# Side-chain replacements in an antibody Fv against a dodecin domain-containing protein

Target sequence: MPQKTESFSSRHFSQSNPAGPGQDDVPALLRRVADSIEELGQVWIQDLVLHNEVTADGDWFSVTVYFREESE

Starting Fv: VH: QVQLVQSGAEVKKPGASVKVSCKASGYTFTQYFMNWVRQAPGQGLEWMGEIWPGDGDTYYDEKFQGRVTMTRDTSISTAYMELSRLRSDDTAVYYCARRGYDGGKNSYYWGQGTTVTVSS VL: DIQMTQSPSFLSASVGDRVTITCRASQSINSYLAWYQQKPEKAPKRLIWKASSLLSGVPSRFSGSGSGTEFTLTISSLQPEDFATYYCQQKYSKPRTFGQGTKLEIK

Co-folded model of the target and the binder:
């Protein structure tokens, strides 16, 4: 969707650790998120939101990255 | 071990459509971007677009906008690329590729490729 | 679109040689450049990400450098298994674009 400034809507994706052992490992999650952002290339990061879902196996964290393709 | 296994070769007429599948295993399918790249005979590589399998969000190269649809079925860990209104210059090997970082490893994985031949 | 131009298109060298392949971007891509190796009838393999970061399992004789618009891939001591075509790819903006490739032949 290569368009210049017709919309200010963001794109986003969410990442979490696999459910089960290690699901609460925030440092590992953040490293994976950083790599995903680098793979996106030059984008405008609008927000990073860490969310915790409490499950039967404990805390399960996710990060949602809100971004926009950079218009020149 | 991460594997991306693609569907078999296709022979098509101009004007038809083709849908290539890419079945993923060895990792959490919804947690990594999937890319589609093609290579015409004797030519270089051409990026077509990407999908986030977690929610199905896509971004296509403008050249393919309106002809390409990338989808996935998370229940069978499979990504799809469909290209419509085929032309002879769409003859190529089509690859899926997963990008990202695995457990401290900097890695990048490719499917084996799917040959699509478009001839009149 | 950002155009990527590789040079040379063909390169012939002997085992043990130091080989350098260059890639030029039509505008600055900071360090968002990857290098790929492709052998005949095989899928490509990513060697380097972010201009200089080697992927796991890639031999240390491969190195990358550059930023902005000029980038190089260097093989410090060429081995027989390095016969392949090499591609650069910018990942700064979409669409992602590749160089036209450099075919490396071993004498």
């Amino acid at each position: 969707m290569p368009q210049k400034t017709e919309s200010f809507s963001s794109r986003h994706f969410s990442q979490s650790n696999p459910a089960g052992p290690g699901q609460d490992d925030v440092p590992a999650l953040l490293r994976r998120v950083a790599d995903s952002i680098e793979e996106l290339g030059q984008v405008w990061i609008q927000d990073l939101v860490l969310h915790n879902e409490v499950t039967a196996d404990g805390d399960w964290f996710s990060v949602t990255v809100y971004f926009r393709e950079e218009s020149e | 071990q991460v594997q991306l296994v693609q569907s078999g070769a296709e022979v098509k007429k101009p004007g038809a459509s083709v849908k290539v599948s890419c079945k993923a295993s060895g990792y959490t399918f919804t947690q990594y971007f999937m890319n589609w790249v093609r290579q015409a005979p004797g030519q270089g590589l051409e990026w077509m677009g990407e999908i986030w399998p977690g929610d199905g969000d896509t971004y296509y190269d403008e050249k393919f906008q309106g002809r390409v649809t990338m989808t996935r079925d998370t229940s069978i860990s499979t990504a799809y690329m469909e290209l419509s209104r085929l032309r002879s210059d769409d003859t190529a090997v089509y690859y899926c590729a997963r990008r990202g970082y695995d457990g401290g490893k900097n890695s990048y994985y490719w499917g084996q490729g799917t040959t699509v031949t478009v001839s009149s | 679109d950002i155009q990527m131009t590789q040079s040379p298109s063909f390169l012939s060298a002997s085992v043990g040689d130091r080989v350098t392949i260059t890639c030029r971007a039509s505008q600055s891509i900071n360090s968002y450049l990857a290098w790929y190796q492709q052998k005949p009838e095989k899928a490509p393999k990513r060697l380097i990400w972010k201009a200089s970061s080697l992927l796991s399992g890639v031999p240390s004789r491969f190195s990358g450098s550059g930023s902005g618009t000029e980038f190089t891939l260097t093989i410090s001591s060429l081995q027989p298994e390095d016969f392949a075509t090499y591609y650069c790819q910018q990942k700064y903006s979409k669409p992602r674009t590749f160089g036209q490739g450099t075919k490396l032949e071993i004498k």

Numbering is sequential along each chain and follows no antibody scheme. The site on this dodecin domain-containing protein includes a strand spanning R11 to Q15, a helix bearing the acidic D35, E38 and E39, and the loop residues G41, Q42 and E69. Target F13, L40 and F67 offer nonpolar surface. Every structure and outcome below is computed, and none has been tested experimentally.

## Step 1: heavy F33N + Y59R

Q: Heavy F33 rests on target F13 and L40, and heavy Y59 on target R11 and E69. Is F33N + Y59R predicted to be deleterious to binding?

A: Yes, it is predicted to be severely deleterious. The variant has no reliable pose. Losing aromatic packing and placing an arginine near target R11 could both contribute. The starting Fv remains the working design.

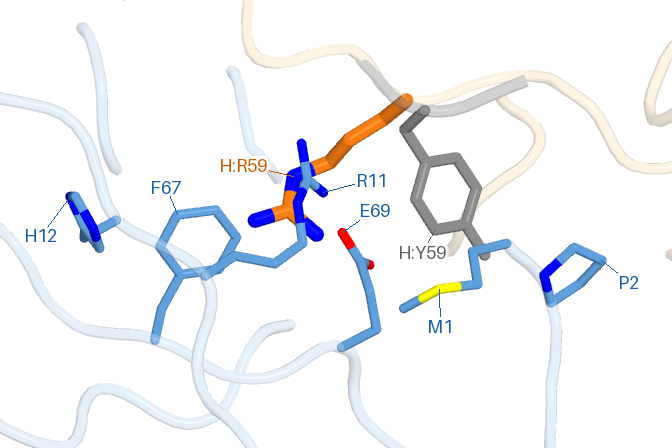
Heavy Y59R is laid onto the earlier pose near target R11, F67 and E69, with the old side chain gray, the new one orange and target residues blue. These views use one predicted model apiece and draw its polar contacts as dashes; the text counts only contacts that most of the models share.

## Step 2: light K94I

Q: Light K94 forms a salt bridge with target E69 but lies near the like-charged R11. What is the impact of K94I on predicted binding strength?

A: Predicted binding strength decreases, and the pose becomes uncertain. Isoleucine cannot pair with E69, which probably costs more than relieving the repulsion saves. K94 stays.

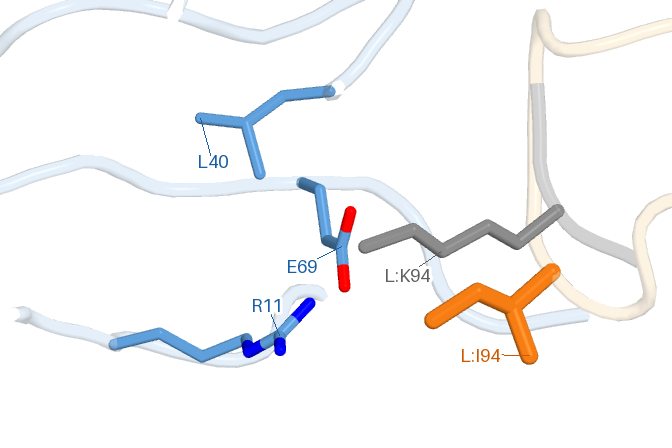
Light K94I is shown with target R11, L40 and E69.

## Step 3: heavy W52Y + light K91R

Q: Heavy W52 lies against target F13 and Q15, while light K91 pairs with target E39. Does the W52Y + K91R variant lose predicted affinity?

A: No, it gains predicted affinity and becomes the working design. Y52 keeps the F13 contact and hydrogen-bonds to the target S14 backbone, while R91 adds packing to the E39 salt bridge. Either gain may outweigh losses elsewhere, including the packing of heavy Y59.

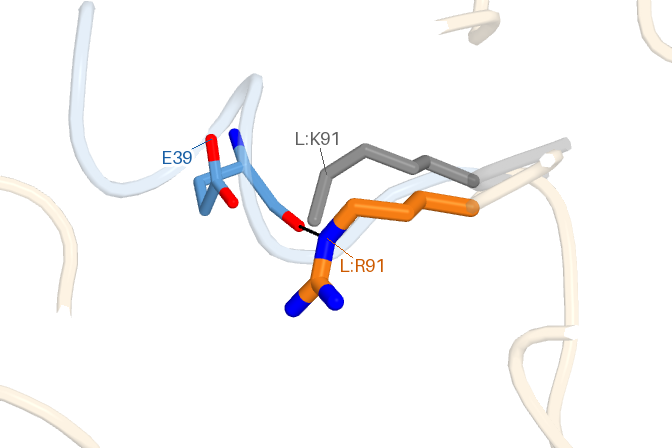
Light K91R is shown with target E39.

## Step 4: light W49A + Y92Q

Q: Light W49, a framework residue, covers target E38 and E39. Light Y92 meets target Q42 through packing and a backbone hydrogen bond. Does W49A + Y92Q retain, exceed or fall short of the working design's modelled binding?

A: It falls far short in the model and is dropped. No dependable pose emerges, though removing both large rings plausibly leaves the helix and adjoining loop poorly covered.

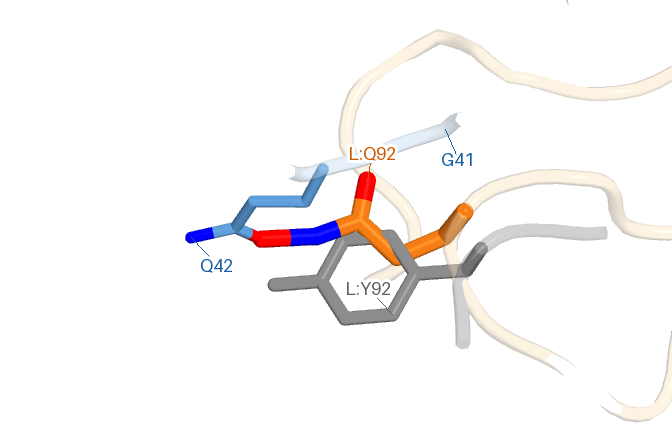
Light Y92Q is shown with target G41 and Q42.

## Step 5: heavy Q31D + light W49Y

Q: Heavy Q31 hydrogen-bonds to target Q15 and S16, and light W49 lies over target E38 and E39. Is the Fv expected to bind better with Q31D + W49Y?

A: No, it is expected to bind far worse, so neither is kept. Without a trustworthy pose, contacts cannot explain the drop or assign it to either replacement.

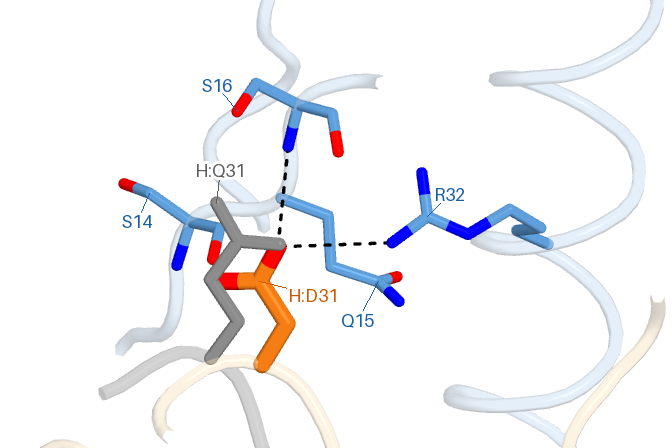
Heavy Q31D is shown with target S14, Q15, S16 and R32.

## Step 6: heavy Y32L + Y101R

Q: Heavy Y32 grazes target Q15 and R32, and heavy Y101 leans on R32. Is Y32L + Y101R predicted to harm binding?

A: Yes, the predicted harm is large, and both tyrosines stay. The complex cannot be modelled reliably. Repulsion between the new arginine and target R32 is one possible cause, and lost aromatic surface is another.

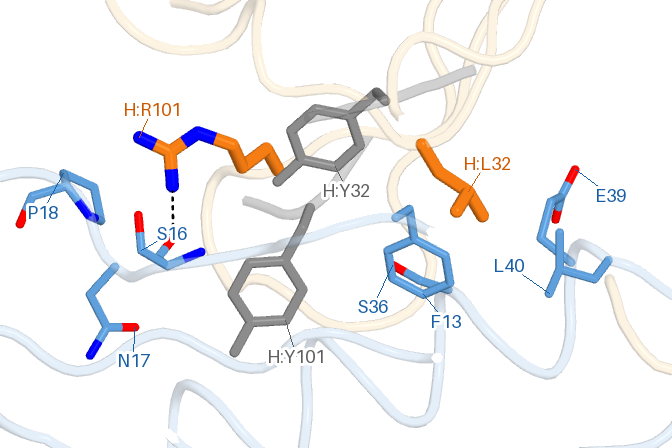
Heavy Y32L + Y101R is shown with target residues including F13, S16, S36 and E39.

## Step 7: heavy D55N + R99H

Q: Heavy D55 touches target H12, and heavy R99 in CDR-H3 forms salt bridges with target D35 and E39. How does D55N + R99H affect computed binding strength?

A: Computed binding strength increases greatly, and both replacements enter the working design. H99 still packs against D35 and E39 without the salt bridges, while N55 only brushes H12. Heavy Y32 gains contact with target Q15, heavy Y101 with R31, and light N30 with Q42. The compact histidine may let neighbouring loops settle, but removing the charge at 55 could also matter.

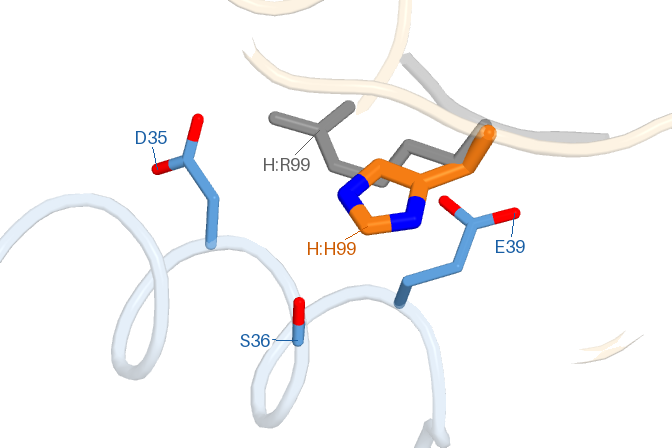
Heavy R99H is shown with target D35, S36 and E39.

## Step 8: light R91F

Q: Light R91 in CDR-L3 packs against target E39 and pairs with its charge. Does the R91F variant lose predicted affinity?

A: No, it gains predicted affinity, and F91 is carried forward. The ring keeps the E39 packing, while heavy N55 gains a hydrogen bond to target H12, and heavy D57 and Y59 settle against target R11. Light R46 also pairs with E39, so shape may matter more here than another positive charge.

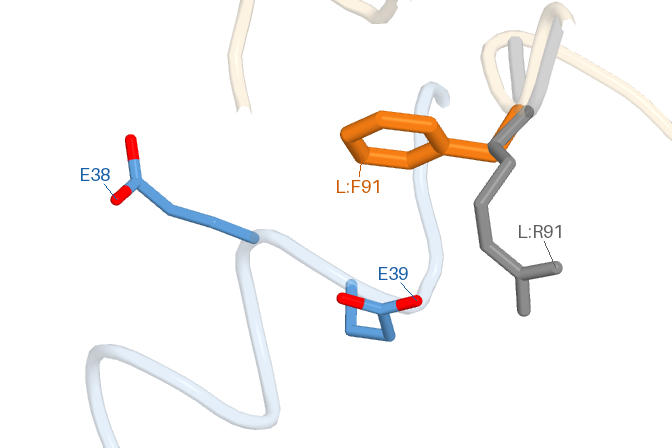
Light R91F is shown with target E38 and E39.

## Step 9: light Y32N + F91I

Q: Light Y32 sits against target E38 and G41, and light F91 against E39. Does Y32N + F91I retain, exceed or fall short of the working design's predicted binding?

A: Its predicted binding falls far short, and it is set aside. Both smaller side chains only skim the target, and hydrogen bonds from heavy N55, H99 and N106 disappear. Looser packing at the helix end is a likely cause, though the replacements cannot be separated.

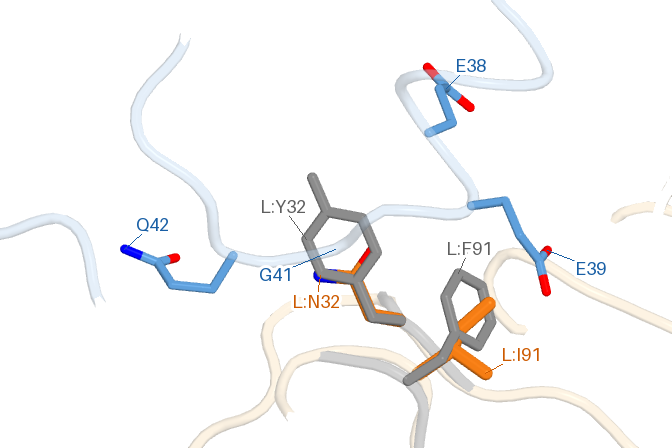
Light Y32N + F91I is shown with target E38, E39, G41 and Q42.

## Step 10: heavy Q31D

Q: Heavy Q31 in CDR-H1 still contacts target Q15 and hydrogen-bonds to S16. Is the Fv expected to bind better with Q31D alone?

A: No, expected binding is about the same, so Q31 stays. D31 keeps the Q15 contacts and trades the S16 hydrogen bonds for a salt bridge with target R32, apparently an even exchange. The drop in step 5 may therefore reflect light W49Y, the combination or the earlier background.

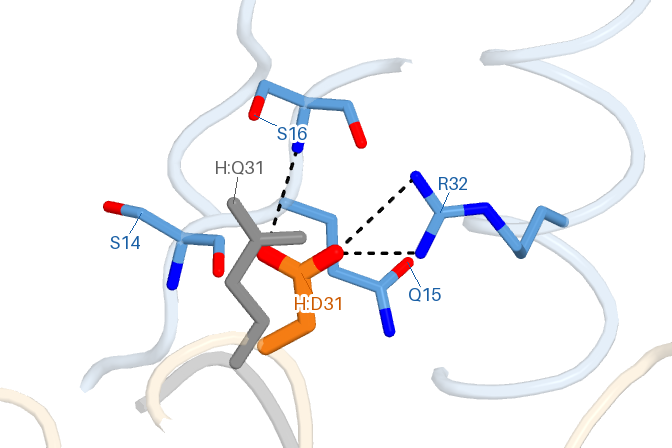
Heavy Q31D is shown beside target S14, Q15, S16 and R32.

## Step 11: heavy Y108H + light W49N

Q: Heavy Y108 hardly reaches target E39, while light W49 now packs against D35 and E38 and hydrogen-bonds to E39. Is Y108H + W49N deleterious to modelled binding?

A: Yes, modelled binding weakens, and the pair is dropped. H108 remains peripheral, and N49 makes only glancing contact with E38 and E39. Losing the broad indole seems the likelier cause, although it is not tested alone.

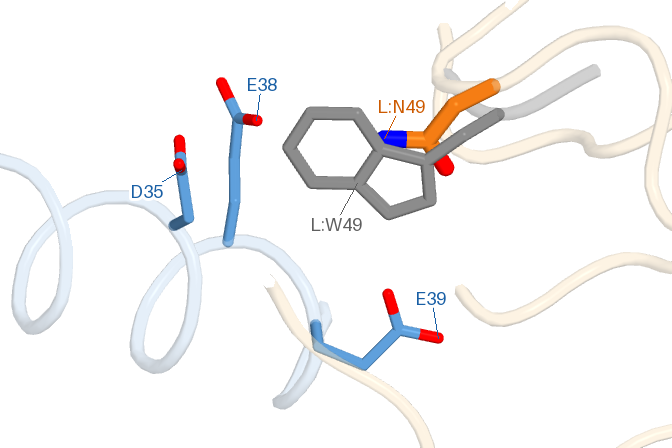
Light W49N is shown with target D35, E38 and E39.

## Step 12: light W49Y + F91Y

Q: Light W49 contacts target D35, E38 and E39, and light F91 rests on E39. What does W49Y + F91Y do to predicted binding strength?

A: Predicted binding strength is essentially unaffected, and the working design stands. Y91 preserves the E39 packing, whereas Y49 merely grazes D35. The contacts do not explain why that loss is tolerated.

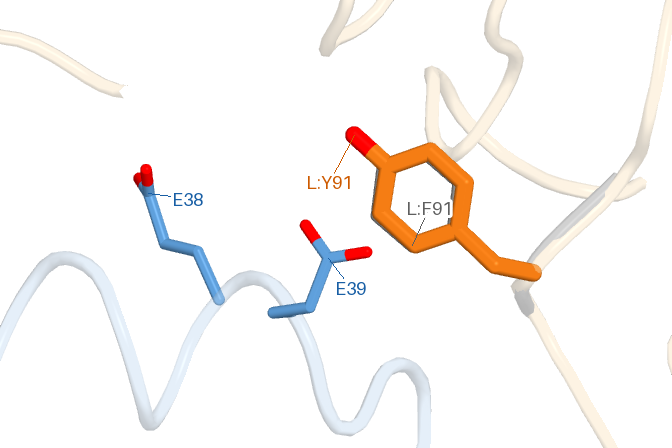
Light F91Y is shown with target E38 and E39.

## Step 13: heavy E50A

Q: Heavy E50 in CDR-H2 forms a salt bridge with target R11 but sits near the like-charged E69. Does the E50A variant lose computed affinity?

A: Yes, much computed affinity is lost, so E50 stays. Alanine makes no stable target contact, and heavy F33 loses touch with target F67. The R11 salt bridge appears to be worth far more than any relief from E69 repulsion.

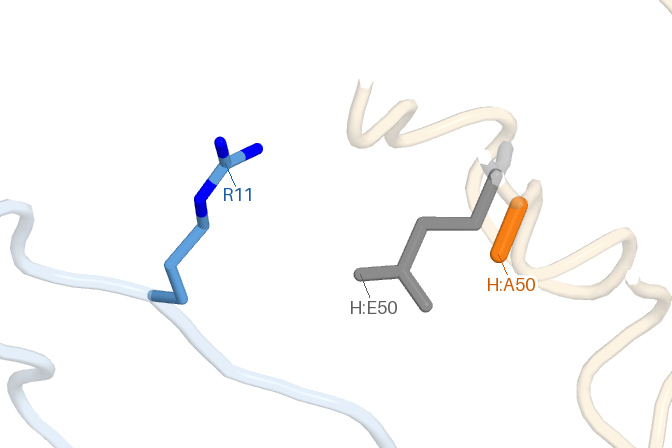
Heavy E50A is shown with target R11.

## Step 14: heavy Y52H + light K50N

Q: Heavy Y52 touches target F13 and hydrogen-bonds to the S14 backbone, while light K50 pairs with target E38. Does Y52H + K50N retain, exceed or fall short of the working design's predicted binding?

A: It is predicted to fall short and is not kept. H52 holds only F13, heavy F33 loses that same residue, and N50 meets E38 through packing and a hydrogen bond. The missing salt bridge or thinner cover over F13 could be responsible.

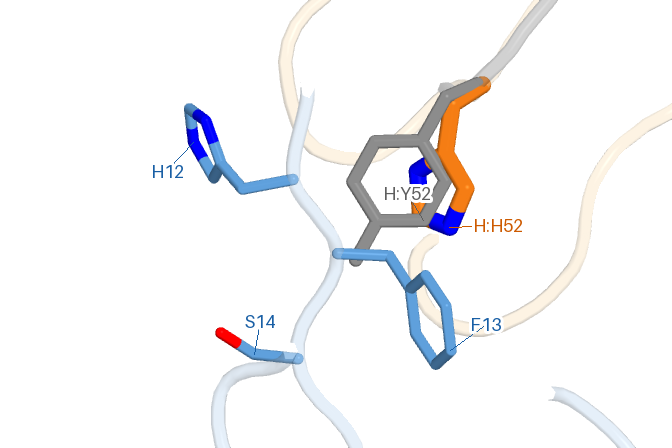
Heavy Y52H is shown with target H12, F13 and S14.

## Step 15: heavy Y52F + N106R

Q: Heavy Y52 contacts target F13 and S14, and heavy N106 hydrogen-bonds to target D35 and E39. Is the Fv expected to bind better with Y52F + N106R?

A: No, expected binding is about the same, and neither is adopted. F52 packs against F13 and S14 without the hydrogen bond, and R106 forms a salt bridge with D35. The hydroxyl may be dispensable, or the new charge pair may offset its loss.

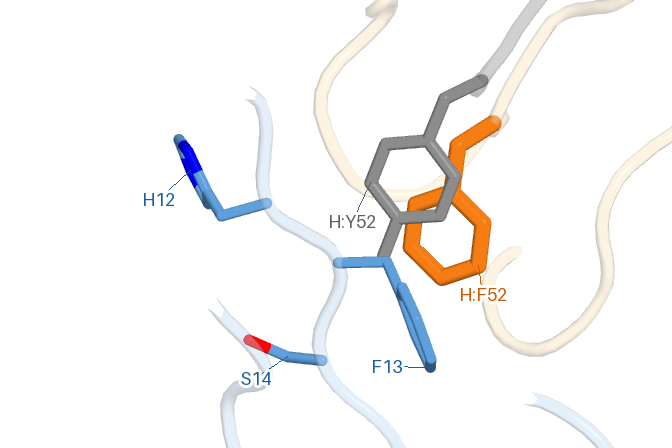
Heavy Y52F is shown with target H12, F13 and S14.

## Heavy W52Y + D55N + R99H with light K91F

The best-ranked design is the one from step 8, predicted to bind far better than the start.

Final Fv: VH: QVQLVQSGAEVKKPGASVKVSCKASGYTFTQYFMNWVRQAPGQGLEWMGEIYPGNGDTYYDEKFQGRVTMTRDTSISTAYMELSRLRSDDTAVYYCARHGYDGGKNSYYWGQGTTVTVSS VL: DIQMTQSPSFLSASVGDRVTITCRASQSINSYLAWYQQKPEKAPKRLIWKASSLLSGVPSRFSGSGSGTEFTLTISSLQPEDFATYYCQQFYSKPRTFGQGTKLEIK

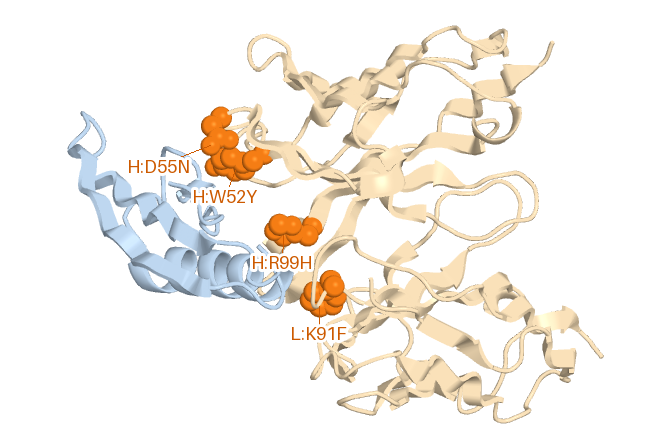
The final complex is shown with the target pale blue, the binder pale orange and side chains that differ from the start as orange spheres.

## What this target wants

Along the target strand, the predictions favor an acid at heavy 50 facing R11, and aromatic rings at heavy 33 and 52 over F13. Nearby, they favor lysine at light 94 opposite target E69.

At the acidic helix, they favor close packing with selective charge pairing. Light R46 and K50 supply the salt bridges, while light 91 does better with phenylalanine than arginine. Histidine at heavy 99 is favored together with asparagine at heavy 55.

The predictions argue against removing the charges at heavy 50 or light 94. On the weaker evidence of paired replacements, they also disfavor giving up the rings at heavy 32, 33, 59 and 101 and light 32, 49, 91 and 92.